Mutations in a minibinder against a 4-hydroxybenzoyl-CoA thioesterase family active site

The target was the active site of a 4-hydroxybenzoyl-CoA thioesterase family protein from Pseudomonadota.

Target sequence: MDANATVVTPIRVRGYHLDGYGHVNNARYLEFLEEGRWDYFDRHPDLAEVVRRERLGFVVVNLNLDYRRPAVAGDDLEVVTSIAEIGTRRMRIRQRIRHAVSGRAVADADLTFLLMDFSTQRAVTIEGEVRDRLAALVVAS

Starting binder sequence: MRLRRARAIVEEPNGGILDIEIVRNLDTGGPRTTIDFKGKPFDEAEAAEAAKKVEAKLPPEFHS

Backbone model:
């Protein structure tokens, strides 16, 4: 039973997020996605502790971002973050950005991560305690 | 199907490489951005800035 497998991160759009067309600059969504992943670790301190203790880190190797709808200053958005899949050496993370009130989709993202050992600077097999904690958080689609 | 593509390789001074591709299906909606991260791990804020620079150089059909 893992009530926190999905993390919802609120973001309020500000004027400095906008492009010359009056909408959130498309690249800004990458920053919102990152905020959601930091919030994910904040909500899973036991996972974050194992990762830190074992001198591990998640490094992104691929990111796909589909834009659905624009957002404007004053909009309340939610970044919805979950682990989609854990392979032997790769982990997939699903992120969705939506309008908080209406629930309408703003952007959808699919990210692939490796687990890096910072003492060796090499990617490692996802195994042991870190795998057990990640596996408990997977939200299959 | 009316697809438009732009792609750029962004090389950082520290040796990291971003392979950024932006595709838009003009019939179905907004663009899709794909970034492959090669070499050393990147700060994602740096990746977002690089993507912004690539987007700024794209024709208007990619922006709205």
């Amino acid at each position: 039973m893992d009530a926190n497998a999905t993390v919802v991160t609120p973001i309020r759009v500000r004027g400095y997020h906008l492009d010359g067309y009056g909408h959130v600059n498309n690249a800004r969504y990458l920053e919102f996605l990152e905020e959601g992943r930091w919030d994910y670790f904040d909500r899973h301190p036991d996972l974050a502790e194992v990762v830190r203790r074992e001198r591990l880190g998640f490094v992104v190797v691929n990111l796909n971002l589909d834009y659905r709808r624009p957002a404007v200053a004053g909009d309340d958005l939610e970044v919805v973050t979950s682990i989609a899949e854990i392979g032997t050496r790769r982990m997939r993370i699903r992120q969705r950005i939506r309008h908080a009130v209406s629930g309408r989709a703003v952007a959808d993202a699919d990210l692939t991560f490796l687990l890096m050992d910072f003492s060796t600077q090499r990617a490692v097999t996802i195994e042991g305690e870190v795998r057990d904690r990640l596996a408990a958080l997977v939200v299959a689609s | 199907m009316r697809l438009r593509r732009a792609r750029a390789i962004v090389e950082e001074p520290n040796g990291g490489i971003l392979d950024i591709e932006i595709v838009r299906n003009l019939d179905t909606g907004g663009p899709r951005t794909t970034i492959d991260f090669k070499g050393k791990p990147f700060d994602e804020a740096e990746a977002a800035e690089a993507a912004k620079k690539v987007e700024a150089k794209l024709p208007p059909e990619f922006h709205s």

Every structure and effect on binding described here was a prediction model's estimate, presumably a sensible one, and none was measured.

1. R32Q greatly weakened predicted binding to the target. In the parent sequence, Arg32 on the binder's third strand lay against target Asn64 and Asp66, forming a hydrogen bond with the first and a salt bridge with the second. Glutamine can form hydrogen bonds but has no charge, so losing the salt bridge was a plausible cause. The mutant could not be placed reliably on the target, and Arg32 was retained.

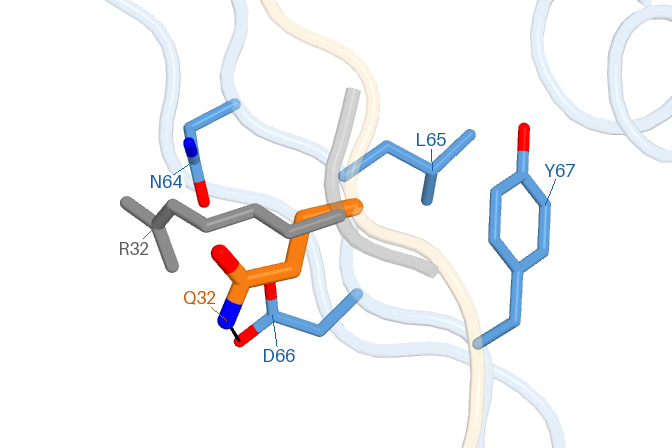
R32Q is shown with the old side chain in gray, the new one in orange, and target Asn64, Leu65, Asp66 and Tyr67 in blue. The close-ups each come from a single predicted structure, whose polar contacts are dashed; only those that persist from model to model count as bonds in the text.

2. In this model, R32Y with E44Y appeared to leave the binder worse at binding the target. Glu44, on the binder's first helix, had touched target Glu34 and Val60 and formed a salt bridge with target Arg37. The tyrosines thus removed the charged partners of both target Asp66 and Arg37. No trustworthy complex emerged, and the loss could not be divided between the mutations. Neither was kept.

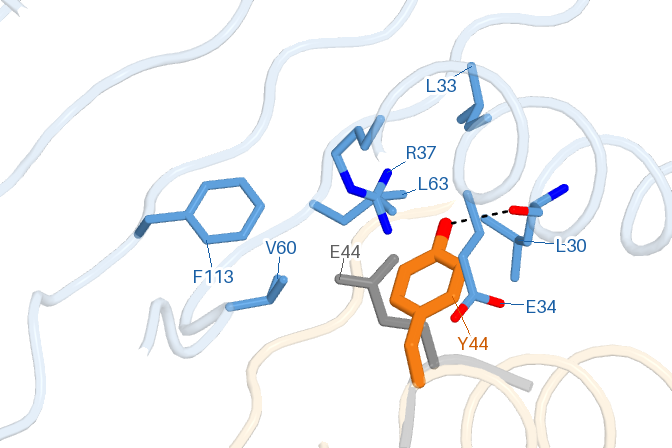
E44Y is shown among target residues including Glu34, Arg37 and Val60.

3. Under S64Q, predicted affinity for the target held about steady. Neither serine nor glutamine at the binder's C-terminus made a lasting contact, which probably explained the indifference. Elsewhere, binder Asp43 no longer sat near target Glu34, and binder Glu44 lost contact with target Val60, without evident net effect. The parent sequence stayed as it was.

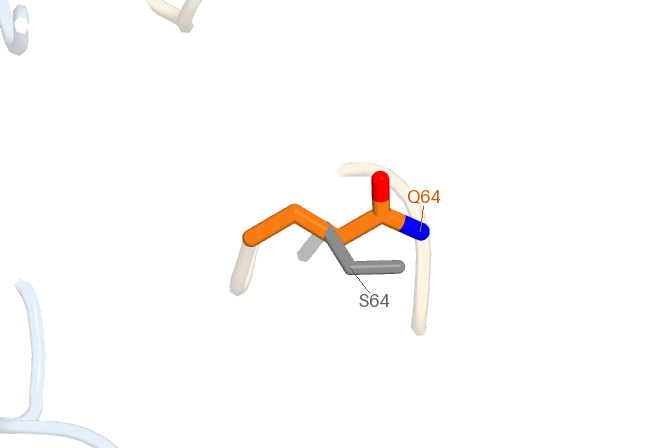
S64Q is shown with no target residue near enough to draw.

4. E44K sharply weakened computed binding to the target. Binder Glu44 had sat near both the negative Glu34 and the positive Arg37 of the target. Lysine might have suited the former, but it would have turned the salt bridge with the latter into a repulsion. The result suggested that Arg37 was the more important partner, although the mutant gave no dependable structure to confirm this. Glu44 stayed.

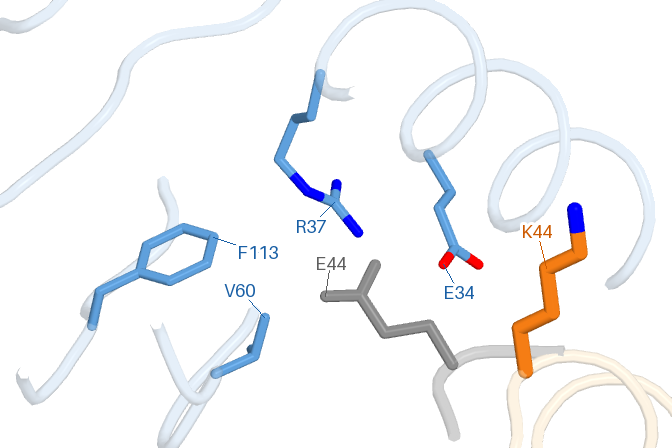
E44K is shown beside target Glu34, Arg37, Val60 and Phe113.

5. In this model, T34L appeared to leave the binder far worse at binding the target. Thr34, in the binder's third strand, had formed a hydrogen bond with target Asn64. Leucine lacks both the hydroxyl group and the beta branching that makes threonine a good strand residue, and either loss could have mattered. The mutant's position on the target was uncertain, and the mutation was dropped.

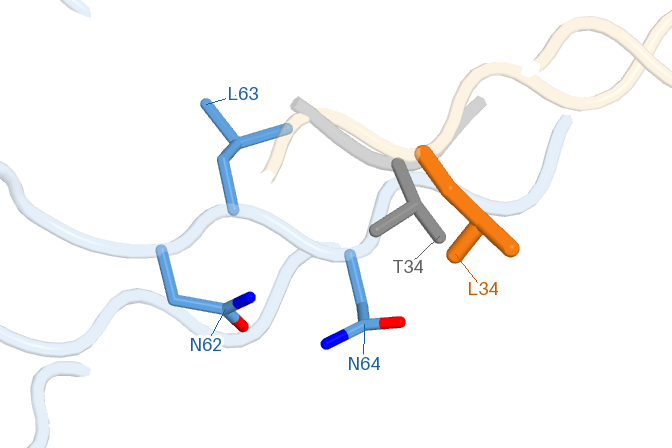
T34L is shown with target Asn62, Leu63 and Asn64.

6. Under A48V, modelled affinity stayed roughly level. Ala48 on the binder's helix had rested against target Leu30, and valine did the same, so the extra hydrophobic bulk apparently found no new partner. Binder Pro41 lost its contact with target Val59, while binder Asp43 was no longer close to the like charge of target Glu34. The parent sequence kept alanine.

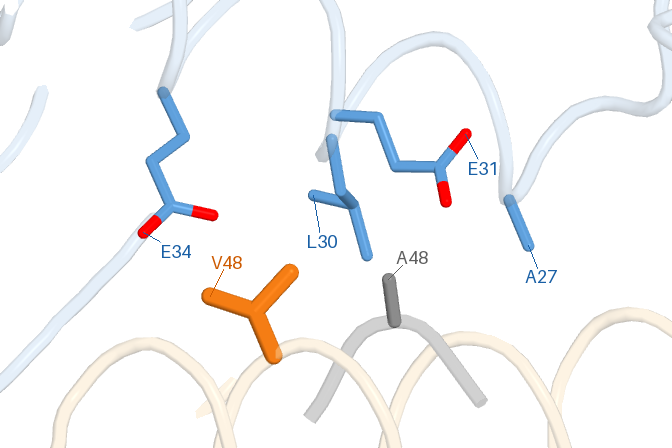
A48V is shown with target Ala27, Leu30, Glu31 and Glu34.

7. D36T with E55L left predicted binding essentially unchanged. On the binder's strand, threonine preserved the hydrogen bond that Asp36 had made with target Asn62. On the helix, Leu55 lay against target Asn26 and Ala27 but gave up the glutamate's hydrogen bonds to Asn26 and the Ala27 backbone. Binder Pro60 gained contact with target Tyr21, and the backbone of binder Phe62 bonded to target Asn26. Gains and losses may have cancelled, and neither mutation was carried forward.

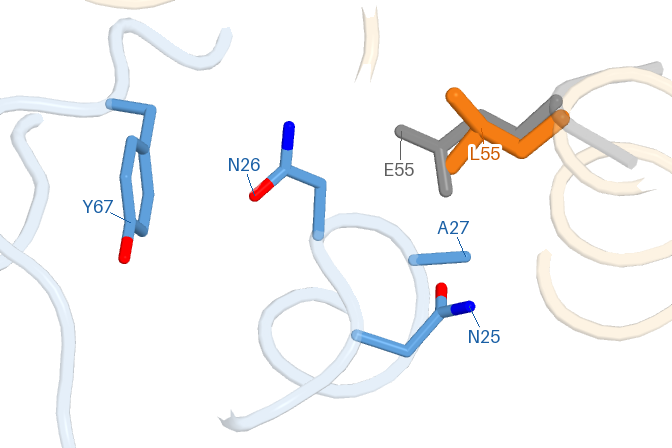
E55L is shown near target Asn25, Asn26, Ala27 and Tyr67.

8. In this model, F37R with D43Y appeared to leave the binder no better or worse at binding the target. Binder Phe37 had covered target Val60, Val61 and Asn62 and paired its backbone with Val61, whereas arginine only grazed Val61. In the following loop, Tyr43 removed a negative charge near target Glu34 but made no stable contact. Binder Pro41 now touched target Val61, and binder Phe42 met target Val60 through both packing and a backbone hydrogen bond. These loop contacts may have compensated for the lost ring. The parent sequence was retained.

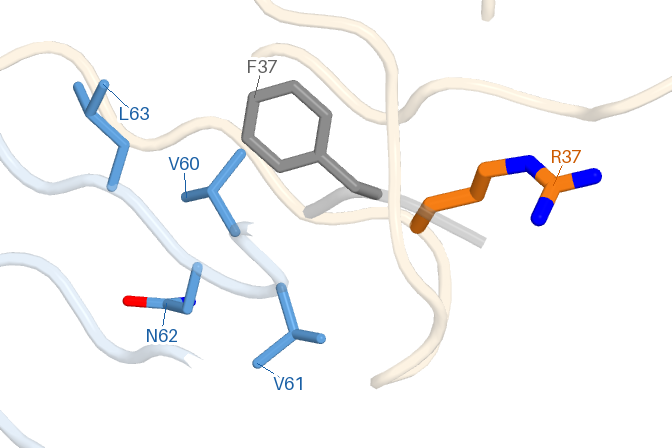
F37R is shown with target Val60, Val61, Asn62 and Leu63.

9. Under I35V, expected affinity went down steeply. Ile35 on the binder's strand had shared a backbone hydrogen bond with target Leu63. Valine could in principle make the same bond, so that contact did not explain the loss, and the mutant had no reliable bound arrangement to inspect. The missing methyl group may have been needed for hydrophobic packing. Isoleucine was kept.

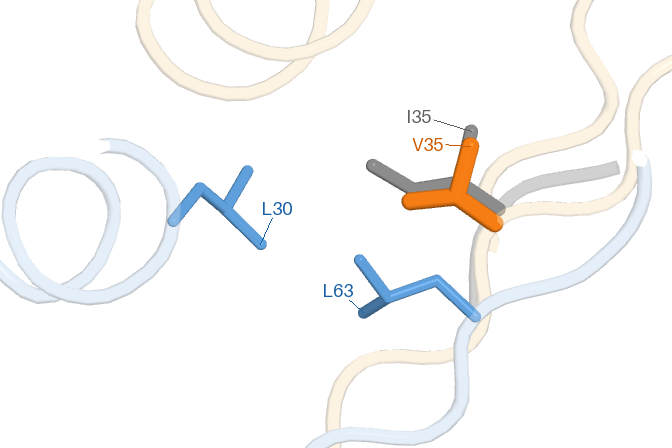
I35V is shown beside target Leu30 and Leu63.

10. P31L strengthened predicted binding to the target. At this position in the binder's third strand, proline and leucine both lay against target Tyr67 and formed a backbone hydrogen bond with it. Leucine has a backbone NH and fits a strand more readily, which may have steadied the pairing. Elsewhere, binder Ala48 gained contact with target Ala27, while binder Pro41, Asp43 and Glu44 lost their respective approaches to target Val59, Glu34 and Val60. This mutant became the parent sequence.

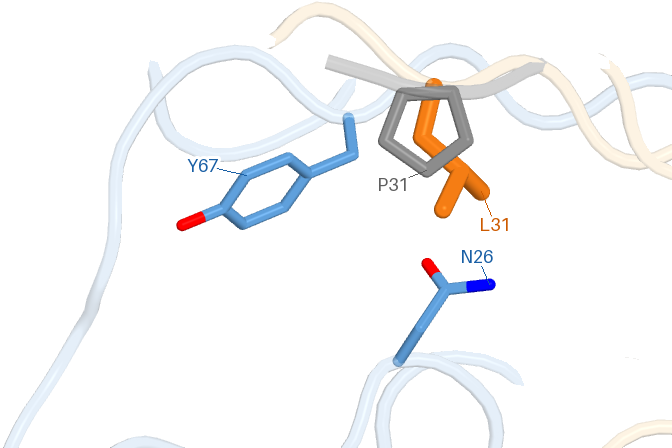
P31L is shown with target Asn26 and Tyr67.

11. In this model, A51L appeared to leave the binder far better at binding the target. Ala51 on the binder's helix had scarcely reached target Ala27, but leucine settled against both Ala27 and Leu30 of the target helix. The longer side chain probably buried a hydrophobic surface that alanine had left open. Binder Pro41 also regained contact with target Val59. A51L joined P31L in the parent sequence.

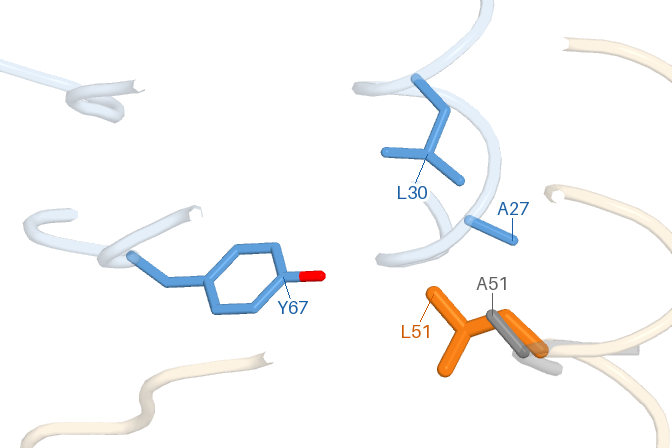
A51L is shown with target Ala27, Leu30 and Tyr67.

12. Under F37W with S64E, computed affinity fell a long way. Binder Phe37 had spanned target Val60 through Leu63 in this parent sequence. Tryptophan kept the backbone bond to Val61 but packed against that residue alone, suggesting a poor fit for the larger ring. At the binder's terminus, Glu64 lost the serine's faint contact with target Tyr21. Binder Ala48 also left target Ala27, while binder Glu44 regained target Val60. Neither mutation could be blamed separately, and both were discarded.

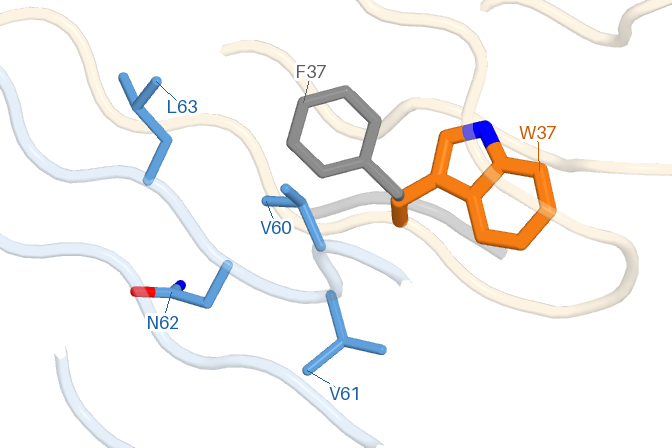
F37W is shown alongside target Val60 through Leu63.

13. L31F with D36L severely weakened modelled binding. Binder Phe31 preserved the leucine's contacts with target Tyr67 and also reached target Asn26, which gained a hydrogen bond from binder Thr33. Binder Leu36, however, lost the hydrogen bond to target Asn62 and only brushed that residue and Val61. Since the tolerated threonine in mutant 7 had kept this bond, its loss was a reasonable suspect, though a cost from Phe31 could not be excluded. Neither mutation was adopted.

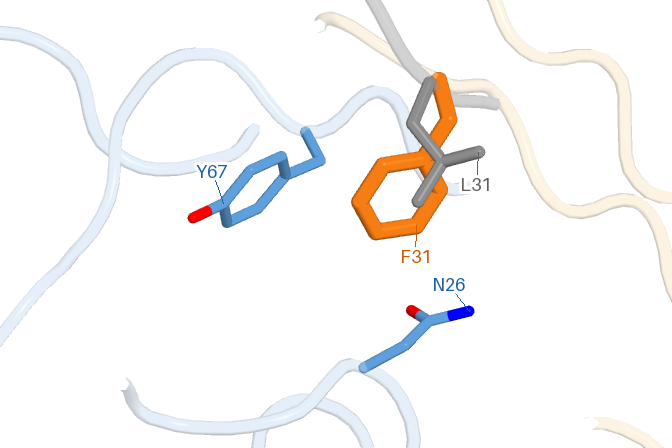
L31F is shown beside target Asn26 and Tyr67.

14. In this model, F37Y appeared to make the binder worse at binding the target. Tyrosine kept the backbone bond to target Val61 and the packing along Val60 to Asn62, but lost the phenylalanine's contact with Leu63. Its hydroxyl may have been awkward to accommodate where the ring sat. Binder Lys52 also came against target Ala27 and near the like charge of target Arg28, a possible further cost. Phe37 remained.

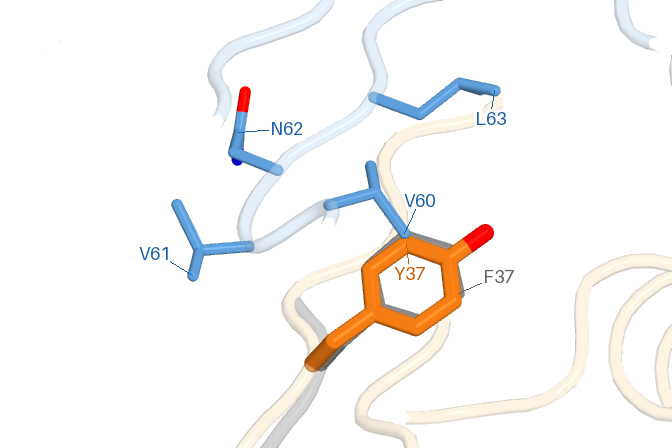
F37Y is shown with target Val60, Val61, Asn62 and Leu63.

15. Under F42V with S64Q, predicted affinity went up. In the binder's loop, Val42 only skimmed target Val60, as phenylalanine had. Binder Ser64 had just grazed target Tyr21, whereas Gln64 formed a hydrogen bond with the backbone of target Arg69 and leaned on Pro70. Binder Thr33 gained packing against target Tyr67, and binder Phe37 lost target Leu63. The terminal contacts offered an explanation, but S64Q alone had been neutral in mutant 3, so the gain may have depended on F42V or on the leucines added since. Both mutations entered the parent sequence.

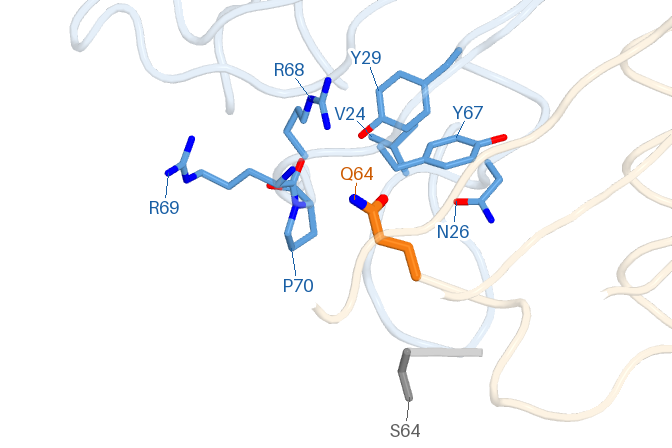
S64Q is shown among target residues including Tyr67, Arg68, Arg69 and Pro70.

16. D43S left predicted binding about the same. In this parent sequence, Asp43 in the binder's loop had no persistent contact with the target, and serine made none either. Its earlier proximity to target Glu34 was already gone, so there was presumably little repulsion to relieve. The mutation was not kept.

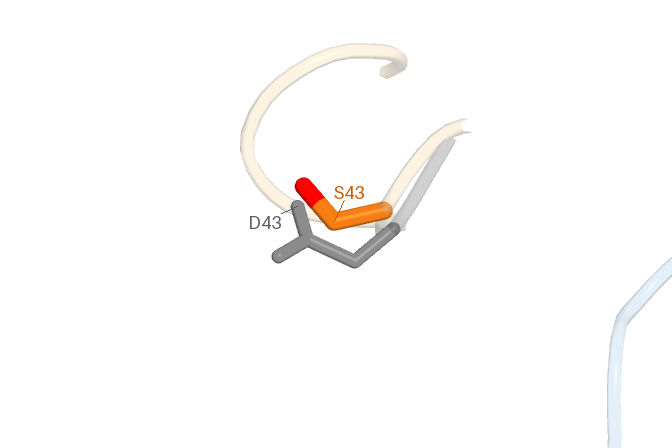
D43S is shown with no target residue within drawing range.

The best design overall was mutant 15, which carried P31L, F42V, A51L and S64Q. It was predicted to bind far better than the starting sequence, and its interface was modelled with confidence.

Final binder sequence: MRLRRARAIVEEPNGGILDIEIVRNLDTGGLRTTIDFKGKPVDEAEAAEALKKVEAKLPPEFHQ

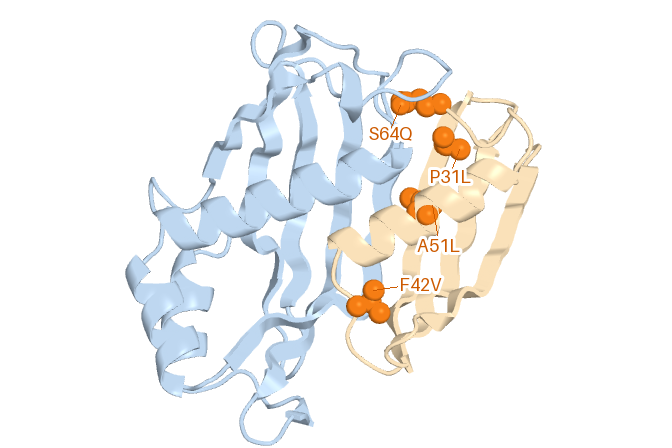
The final complex is shown with the target in pale blue, the binder in pale orange, and the side chains that differ from the start as orange spheres.

Taken together, the predictions favored a binder that laid a strand along target Val61 to Tyr67, with backbone hydrogen bonds from binder positions 31, 33, 35 and 37. They preferred leucine to proline at 31, isoleucine to valine at 35, and phenylalanine to tyrosine at 37. Arginine at 37 was tolerated in a double mutant with new loop contacts. The intervening positions suited polar side chains: Arg32 for target Asp66 and Asn64, Thr34 for target Asn64, and aspartate or threonine at 36 for target Asn62.

On the binder's helix, the predictions favored glutamate at 44 opposite target Arg37, a small nonpolar residue at 48, and especially leucine at 51 against target Ala27 and Leu30. Valine at 42 and glutamine at 64 helped as a pair, while positions 43 and 55 appeared more permissive. The changes to avoid, on these predictions, were removing or reversing the charges at binder positions 32 and 44, putting leucine at 34, shortening Ile35 and adding a hydroxyl to Phe37. Phenylalanine at 31, leucine at 36, tryptophan at 37 and glutamate at 64 were also suspect, although each was seen only in a double mutant.